Fitting an antibody to a bacterial glutaredoxin

A phenylalanine lodged between two cysteines marks this site on a bacterial glutaredoxin, amid helices and loops rich in charged side chains. The binder is an antibody Fv. Every structure and binding effect described here comes from computation, and none has been measured.

Target: MRKLKLYYFDECLFCKKVIQYMERNNIEVEMANIHKDPKNKEELIKLGGKEQVPMLLIDGKPLYESDDIIKWLKENM

Starting design: VH: QVQLQETGGGLVQPGASMKLSCKASGFDFSMYYIYWVRQRPGQGLEWVAWILDLIGATDYNDKVKGRATITRDTSSNTAYLQMSSLTSEDTAVYYCARFSDRDRYWGQGTTVTVSS VL: DIVLTQTPLTLPVSPGQRATISCRASQSYDEILSNFLQWYQQKPGQPPKLLVYWASRLASGVPARFSGSGSGTDFTLTIHPVEPEDFATYFCQQDGVRPMTFGGGTKLEIK

The predicted pose of the binder on its target:
Amino acid sequence: MRKLKLYYFDECLFCKKVIQYMERNNIEVEMANIHKDPKNKEELIKLGGKEQVPMLLIDGKPLYESDDIIKWLKENM
Amino acid sequence: QVQLQETGGGLVQPGASMKLSCKASGFDFSMYYIYWVRQRPGQGLEWVAWILDLIGATDYNDKVKGRATITRDTSSNTAYLQMSSLTSEDTAVYYCARFSDRDRYWGQGTTVTVSS
Amino acid sequence: DIVLTQTPLTLPVSPGQRATISCRASQSYDEILSNFLQWYQQKPGQPPKLLVYWASRLASGVPARFSGSGSGTDFTLTIHPVEPEDFATYFCQQDGVRPMTFGGGTKLEIK
């Protein structure tokens, strides 16, 4: 229903928090690794204005910070 | 007001065990990384363990792995650190901390002294 | 593990002067570390107090005389002018890449 995309990199501790929360709760979203595909880094900067992860793109709008992302997922998923 | 309070420190003999408590208030304890970080006399800071109840995860510094256990009690909003086989290397101030993306909250610390 | 090396270990300054403390990371992750690099102040018998997060952002209530800068592997905390209450130990810290690590500290002393 909503279009969700998570920007992250593998070593990121706060990204792992979001990813593992999603896995435990059977939440599947499009995954955009910014270290494996430079287009994902370019998108992250263009959409959010800064190279900050984790970022959850929600219907085209960025949501930053792992705690706020988890809160949103708990309330909407 | 986010608050963290550590208790359970004191003088302990080598080879004994300890259990430290970290009581949290002002936030949902289960949603954050809760760290134990220690500071040996005259030295820097070193993480010991963390718990994140949200995902059922814990992790430990290799120096304490096998003799440390971090747990929590959701009803009392309290985390615990148990360590066994204590040596003088474990003498330190032990801090409980909540780490999030842009906030780093620390308790006042509790002192553990391992002495014969 | 990312090792954070601070210099100098001890920095004698007089009130009113500029203090510059360096933190060097053993690895970069492009610009990622600048999003997870903190500076703390610690006085004897007290817990660390957050001064700067994400390399350059001042924590709430921290005076403007503190500033952080840097990117890649090289980060700096600057205090100008140094006030009497600023004599303390300062640590850098990163928690973007597991495991969390701390610098060894810089003691700011009265000259």

HC and LC denote the antibody's heavy and light chains, each numbered sequentially; residues without either label belong to the target. Each variant is compared with the template, the best design so far.

Variant 1. What happens with tryptophan in place of HC Ile55 and methionine in place of HC Ser100? The isoleucine, in CDR-H2, packs against Gln20, Tyr21 and Arg24; the serine, in CDR-H3, grazes Phe14 and Asp67. Prediction: this is expected to be a much weaker binder, and no reliable pose emerges. Either larger side chain could crowd the interface.

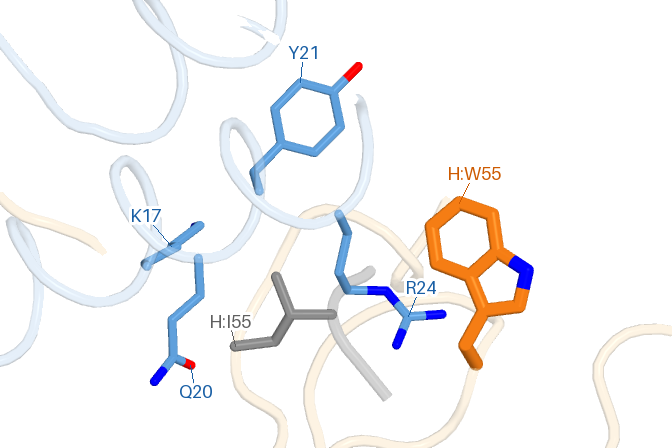
Tryptophan in place of HC Ile55, overlaid on the earlier pose near Gln20, Tyr21 and Arg24, with the old side chain gray, the new one orange and target residues blue. In every panel, a dashed line is a polar contact in that particular model; only those that persist from model to model count as bonds in the text.

Variant 2. How does the design fare with glycine in place of HC Ser30 and asparagine in place of HC Leu52? The serine has no lasting target contact, while the leucine rests on Lys17. Prediction: a weaker binder is expected, with an uncertain pose. Asparagine may suit the lysine's hydrocarbon stem poorly, or glycine may loosen CDR-H1.

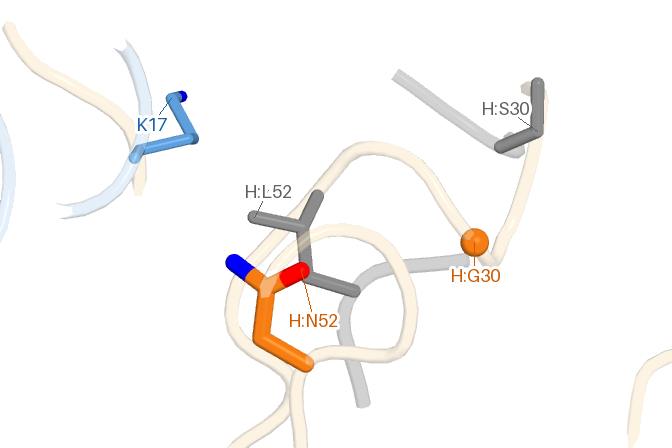
Asparagine in place of HC Leu52 and glycine in place of HC Ser30, with Lys17.

Variant 3. What about valine in place of HC Ile55, whose backbone hydrogen-bonds to Arg24 while its side chain meets Gln20, Tyr21 and Arg24? Prediction: the variant is expected to be a stronger binder and becomes the template. Valine keeps the hydrogen bond and the packing on Gln20 and Tyr21. One carbon smaller, it may settle more easily against this helix.

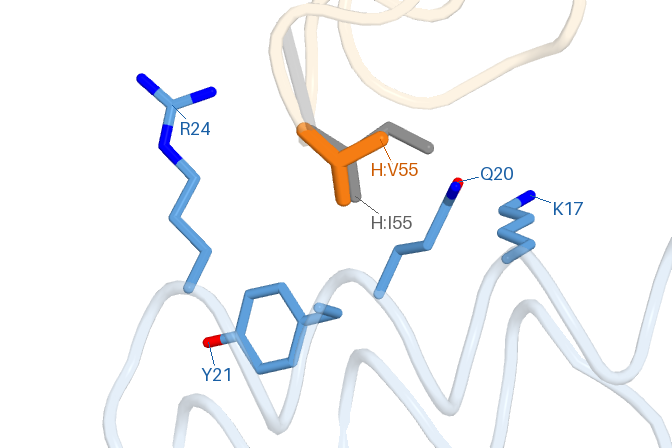
Valine in place of HC Ile55, with Gln20, Tyr21 and Arg24.

Variant 4. What follows from tryptophan in place of LC Asp30? This CDR-L1 aspartate forms a salt bridge with Lys41 but lies near the like-charged Glu51. Prediction: binding is expected to be about the same, so the template stays. Tryptophan only brushes Glu51. Losing an attraction and a repulsion together may roughly cancel.

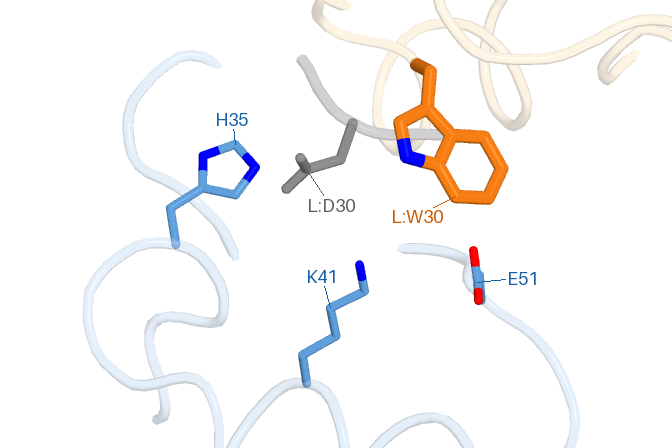
Tryptophan in place of LC Asp30, with Lys41 and Glu51.

Variant 5. What does leucine in place of HC Asp101 do? The aspartate sits near the acidic Glu65 and Asp67, and hydrogen-bonds to the Ser66 side chain and the backbone of Ser66 and Asp67. Prediction: expect a far weaker binder, without a dependable pose. Leucine's side chain cannot accept hydrogen bonds, which probably matter more here than the charge repulsion.

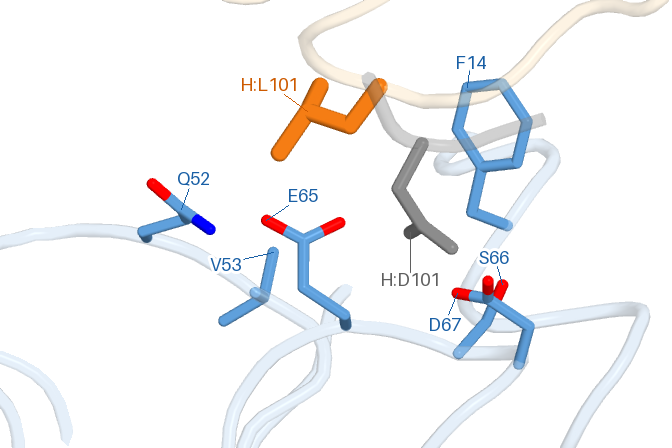
Leucine in place of HC Asp101, with Glu65, Ser66 and Asp67.

Variant 6. How does leucine in place of LC Ile32, which packs on Phe9, affect binding? Prediction: this one is expected to be a stronger binder, and it takes over as template. Leucine lies against His35 instead. LC Asn35 trades its hydrogen bond to Glu51 for packing on Phe9, LC Phe36 reaches Glu11, and LC Trp54 shifts from Glu65 to Val53. The gain may come from this wider resettling.

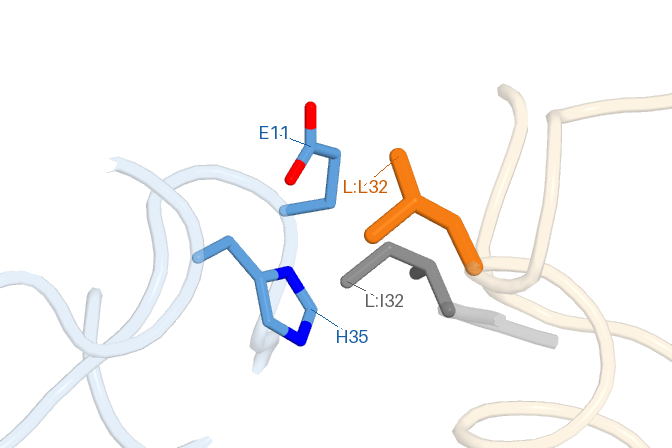
Leucine in place of LC Ile32, the old binder overlaid on the new pose, with Glu11 and His35.

Variant 7. What comes of glutamate in place of HC Gly56, a CDR-H2 residue with no steady hold on the target? Prediction: the variant is expected to be an equally strong binder, more or less, and is not kept. Glutamate packs on Arg24 and forms a salt bridge with it, but HC Val55 loses its backbone hydrogen bond to that arginine. One interaction seems to replace the other.

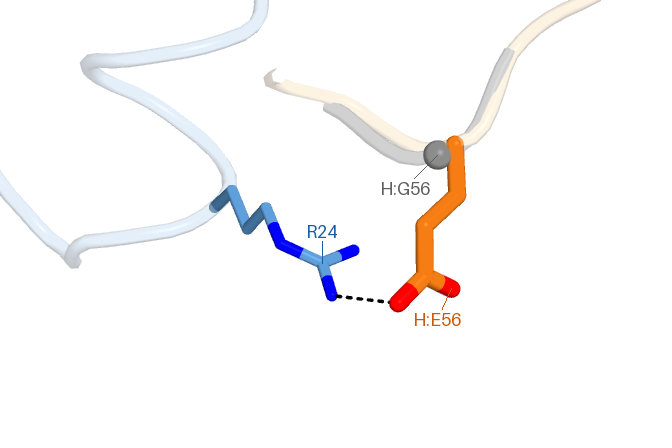
Glutamate in place of HC Gly56, with Arg24.

Variant 8. What is the effect of glutamate in place of HC Asp28 and glycine in place of HC Ser30? Neither original CDR-H1 residue touches the target consistently. Prediction: the pair is expected to make a weaker binder. The replacements make no steady contact either, though the light chain rearranges around Phe9. These contacts offer no clear explanation; altered loop shape is one possibility.

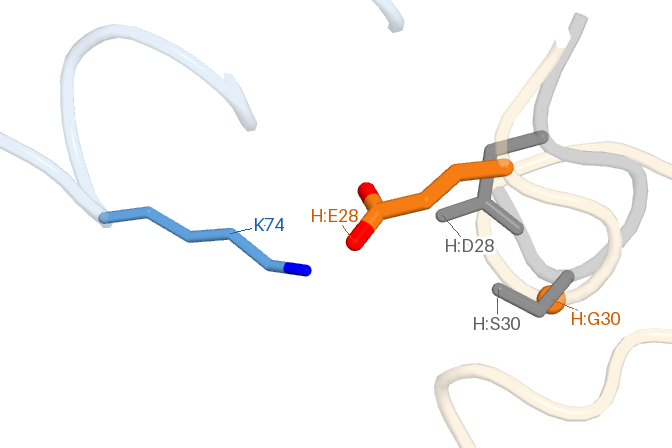
Glutamate in place of HC Asp28 and glycine in place of HC Ser30, with Lys74.

Variant 9. How do leucine in place of HC Ser100 and methionine in place of HC Asp101 fare? The serine skims Phe14 and Asp67; the aspartate packs on Phe14, Glu65 and Ser66 and hydrogen-bonds to Ser66. Prediction: a much weaker binder is expected, and its pose is unresolved. Losing the aspartate's hydrogen bonds could suffice, as variant 5 suggests, though bulk at HC 100 may contribute.

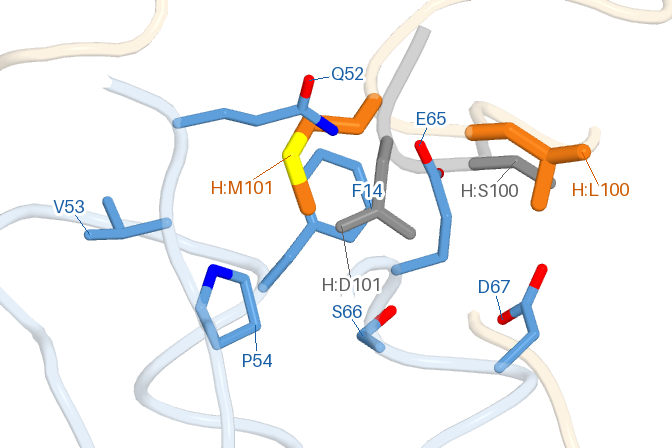
Leucine in place of HC Ser100 and methionine in place of HC Asp101, overlaid on the earlier pose, with Phe14, Ser66 and Asp67.

Variant 10. What happens with tyrosine in place of HC Met31? This CDR-H1 methionine packs on Ile70, and its backbone hydrogen-bonds to Lys17. Prediction: the result is expected to be a far weaker binder. Tyrosine retains the backbone bond and adds packing and a hydrogen bond with Lys74, but leaves Ile70, and light-chain contacts shift. A rigid ring may fit where the flexible methionine lay only by disturbing the interface.

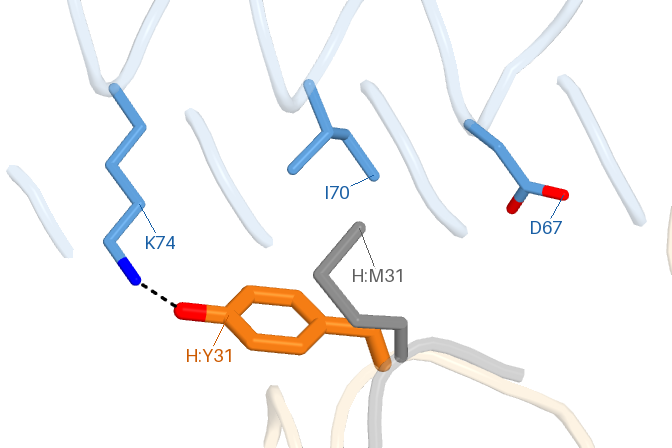
Tyrosine in place of HC Met31, with Ile70 and Lys74.

Variant 11. And phenylalanine in place of HC Met31, the same residue that meets Lys17 and Ile70? Prediction: it is expected to be a weaker binder, though less severely so than with tyrosine. The backbone bond survives, the Ile70 contact goes, and HC Asp101 slips off Phe14. Both rings give up Ile70, suggesting that the trouble goes beyond tyrosine's hydroxyl.

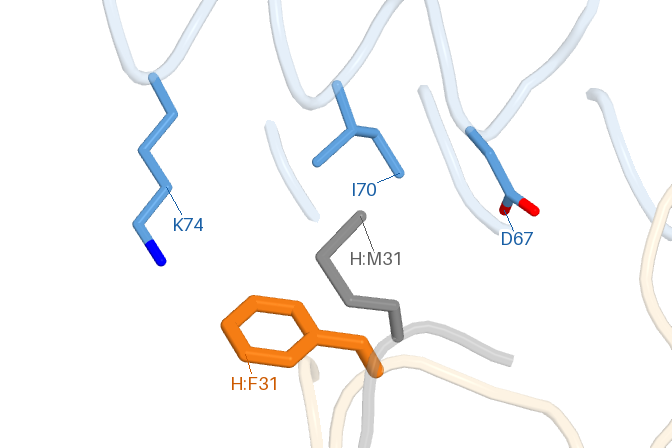
Phenylalanine in place of HC Met31, with Asp67 and Ile70.

Variant 12. What results from glutamate in place of HC Gly56 together with proline in place of LC Leu32? The glycine has no steady contact, and the leucine leans on His35. Prediction: the combination is expected to be a stronger binder, and both edits enter the template. Glutamate again pairs with Arg24 at the cost of the HC Val55 hydrogen bond. Proline just grazes Lys41, while LC Glu31 takes over at His35. Since glutamate alone changed little, proline probably makes the difference, perhaps by stiffening CDR-L1.

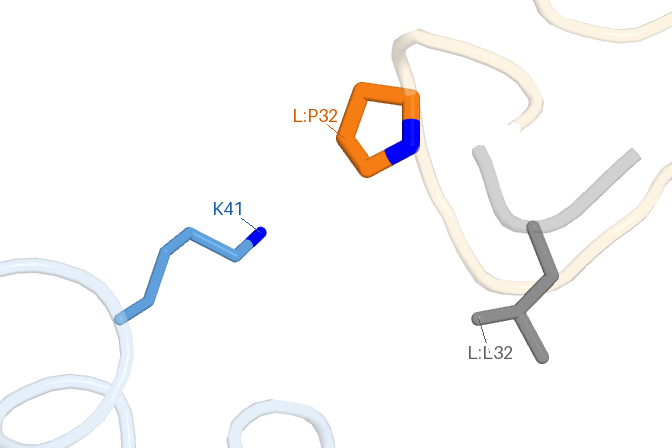
Proline in place of LC Leu32, the old binder overlaid on the new pose, with Lys41.

Variant 13. Does asparagine in place of LC Ser34, which has no regular target contact, change anything? Prediction: a binder of similar strength is expected, and the template stands. Asparagine also stays clear of the target, so this modest polar swap probably leaves the interface much as it was.

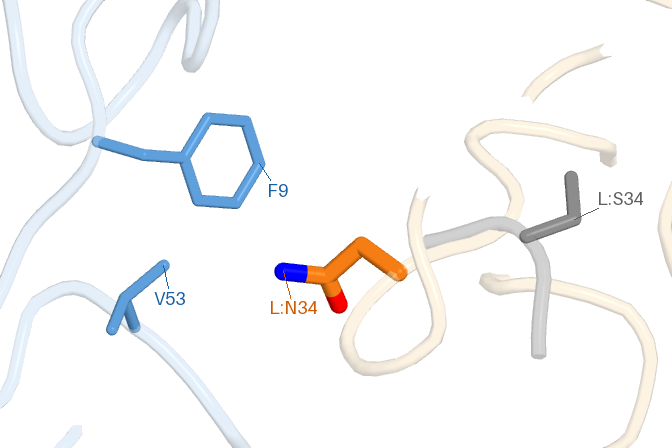
Asparagine in place of LC Ser34, the old binder overlaid on the new pose, with Phe9 and Val53.

Variant 14. What about glutamate in place of HC Asp28 and leucine in place of LC Pro32? The aspartate makes no lasting contact, and the proline lightly touches Lys41. Prediction: this variant is expected to be a weaker binder. Glutamate finds no partner, leucine returns to His35, and LC Phe36 gains Cys12. Losing proline's rigidity would fit variant 12, but the glutamate may share responsibility.

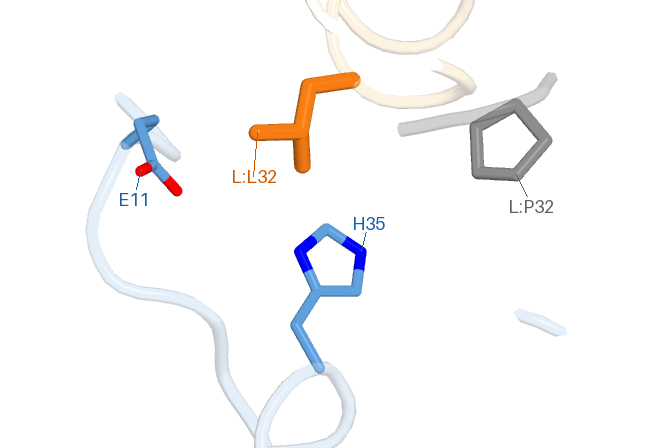
Leucine in place of LC Pro32, the old binder overlaid on the new pose, with Glu11 and His35.

Variant 15. How does tryptophan in place of HC Leu54 work out? This CDR-H2 leucine nestles among Lys17, Tyr21 and Ile70. Prediction: expect a much weaker binder, with no trustworthy pose. The hollow between these helical residues likely suits leucine but is too tight for a double ring.

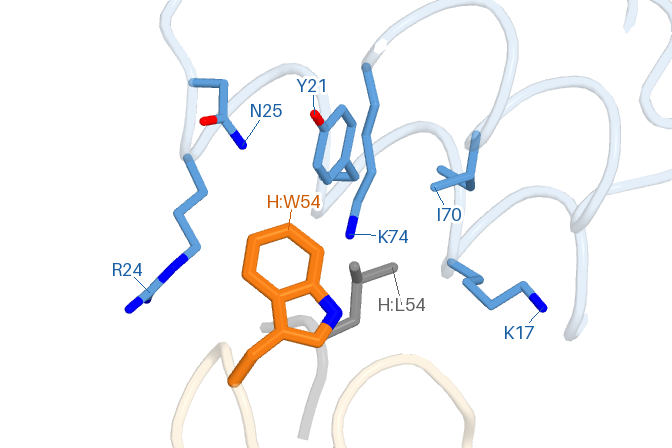
Tryptophan in place of HC Leu54, overlaid on the earlier pose, with Lys17, Tyr21 and Ile70.

Variant 16. What does proline in place of HC Ser100, which only brushes Phe14, bring? Prediction: the variant is expected to be a far weaker binder and cannot be placed with confidence. Proline restricts the backbone and removes its hydrogen-bond donor, possibly pulling the neighboring HC Asp101 away from Ser66.

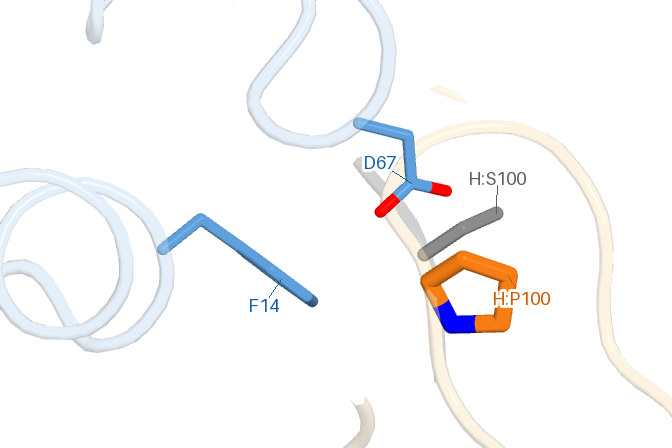
Proline in place of HC Ser100, with Phe14 and Asp67.

The best design is variant 12, which carries HC Val55, HC Glu56 and LC Pro32. It has a confidently modelled interface and is expected to be a much stronger binder than the starting design.

Final design: VH: QVQLQETGGGLVQPGASMKLSCKASGFDFSMYYIYWVRQRPGQGLEWVAWILDLVEATDYNDKVKGRATITRDTSSNTAYLQMSSLTSEDTAVYYCARFSDRDRYWGQGTTVTVSS VL: DIVLTQTPLTLPVSPGQRATISCRASQSYDEPLSNFLQWYQQKPGQPPKLLVYWASRLASGVPARFSGSGSGTDFTLTIHPVEPEDFATYFCQQDGVRPMTFGGGTKLEIK

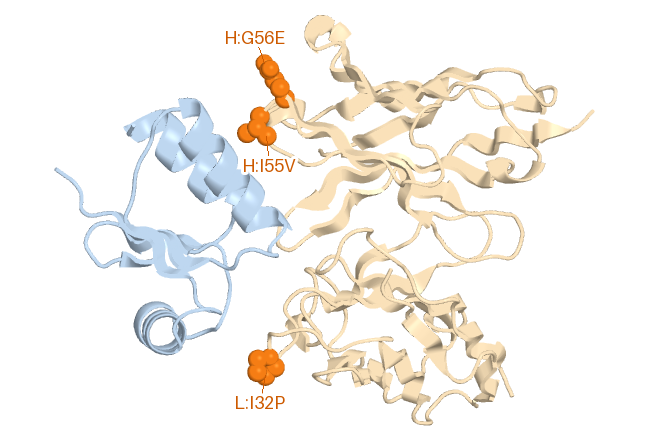
The final complex, target pale blue and binder pale orange, with side chains that differ from the start as orange spheres.

What does this target want? In the modelled complex, aromatic HC Tyr33 and HC Phe99 cover the Leu13 and Phe14 patch, while HC Arg102 pairs with Glu65. Beside them, the predictions favor aspartate at HC 101 to hydrogen-bond with Ser66, despite the nearby acids, and keeping the small serine at HC 100. Along the helices bearing Lys17, Tyr21 and Ile70, they favor moderately sized aliphatic side chains: methionine at HC 31, leucine at HC 52 and 54, and valine at HC 55. Glutamate at HC 56 is tolerated opposite Arg24, and proline appears to suit LC 32, with LC Glu31 meeting His35.

The predictions argue against aromatic rings at HC 31, tryptophan at HC 54, hydrophobic replacements for HC Asp101 and proline at HC 100. They favor a close fit that preserves the existing anchors, since an added salt bridge or hydrogen bond can cost as much as it brings, or more.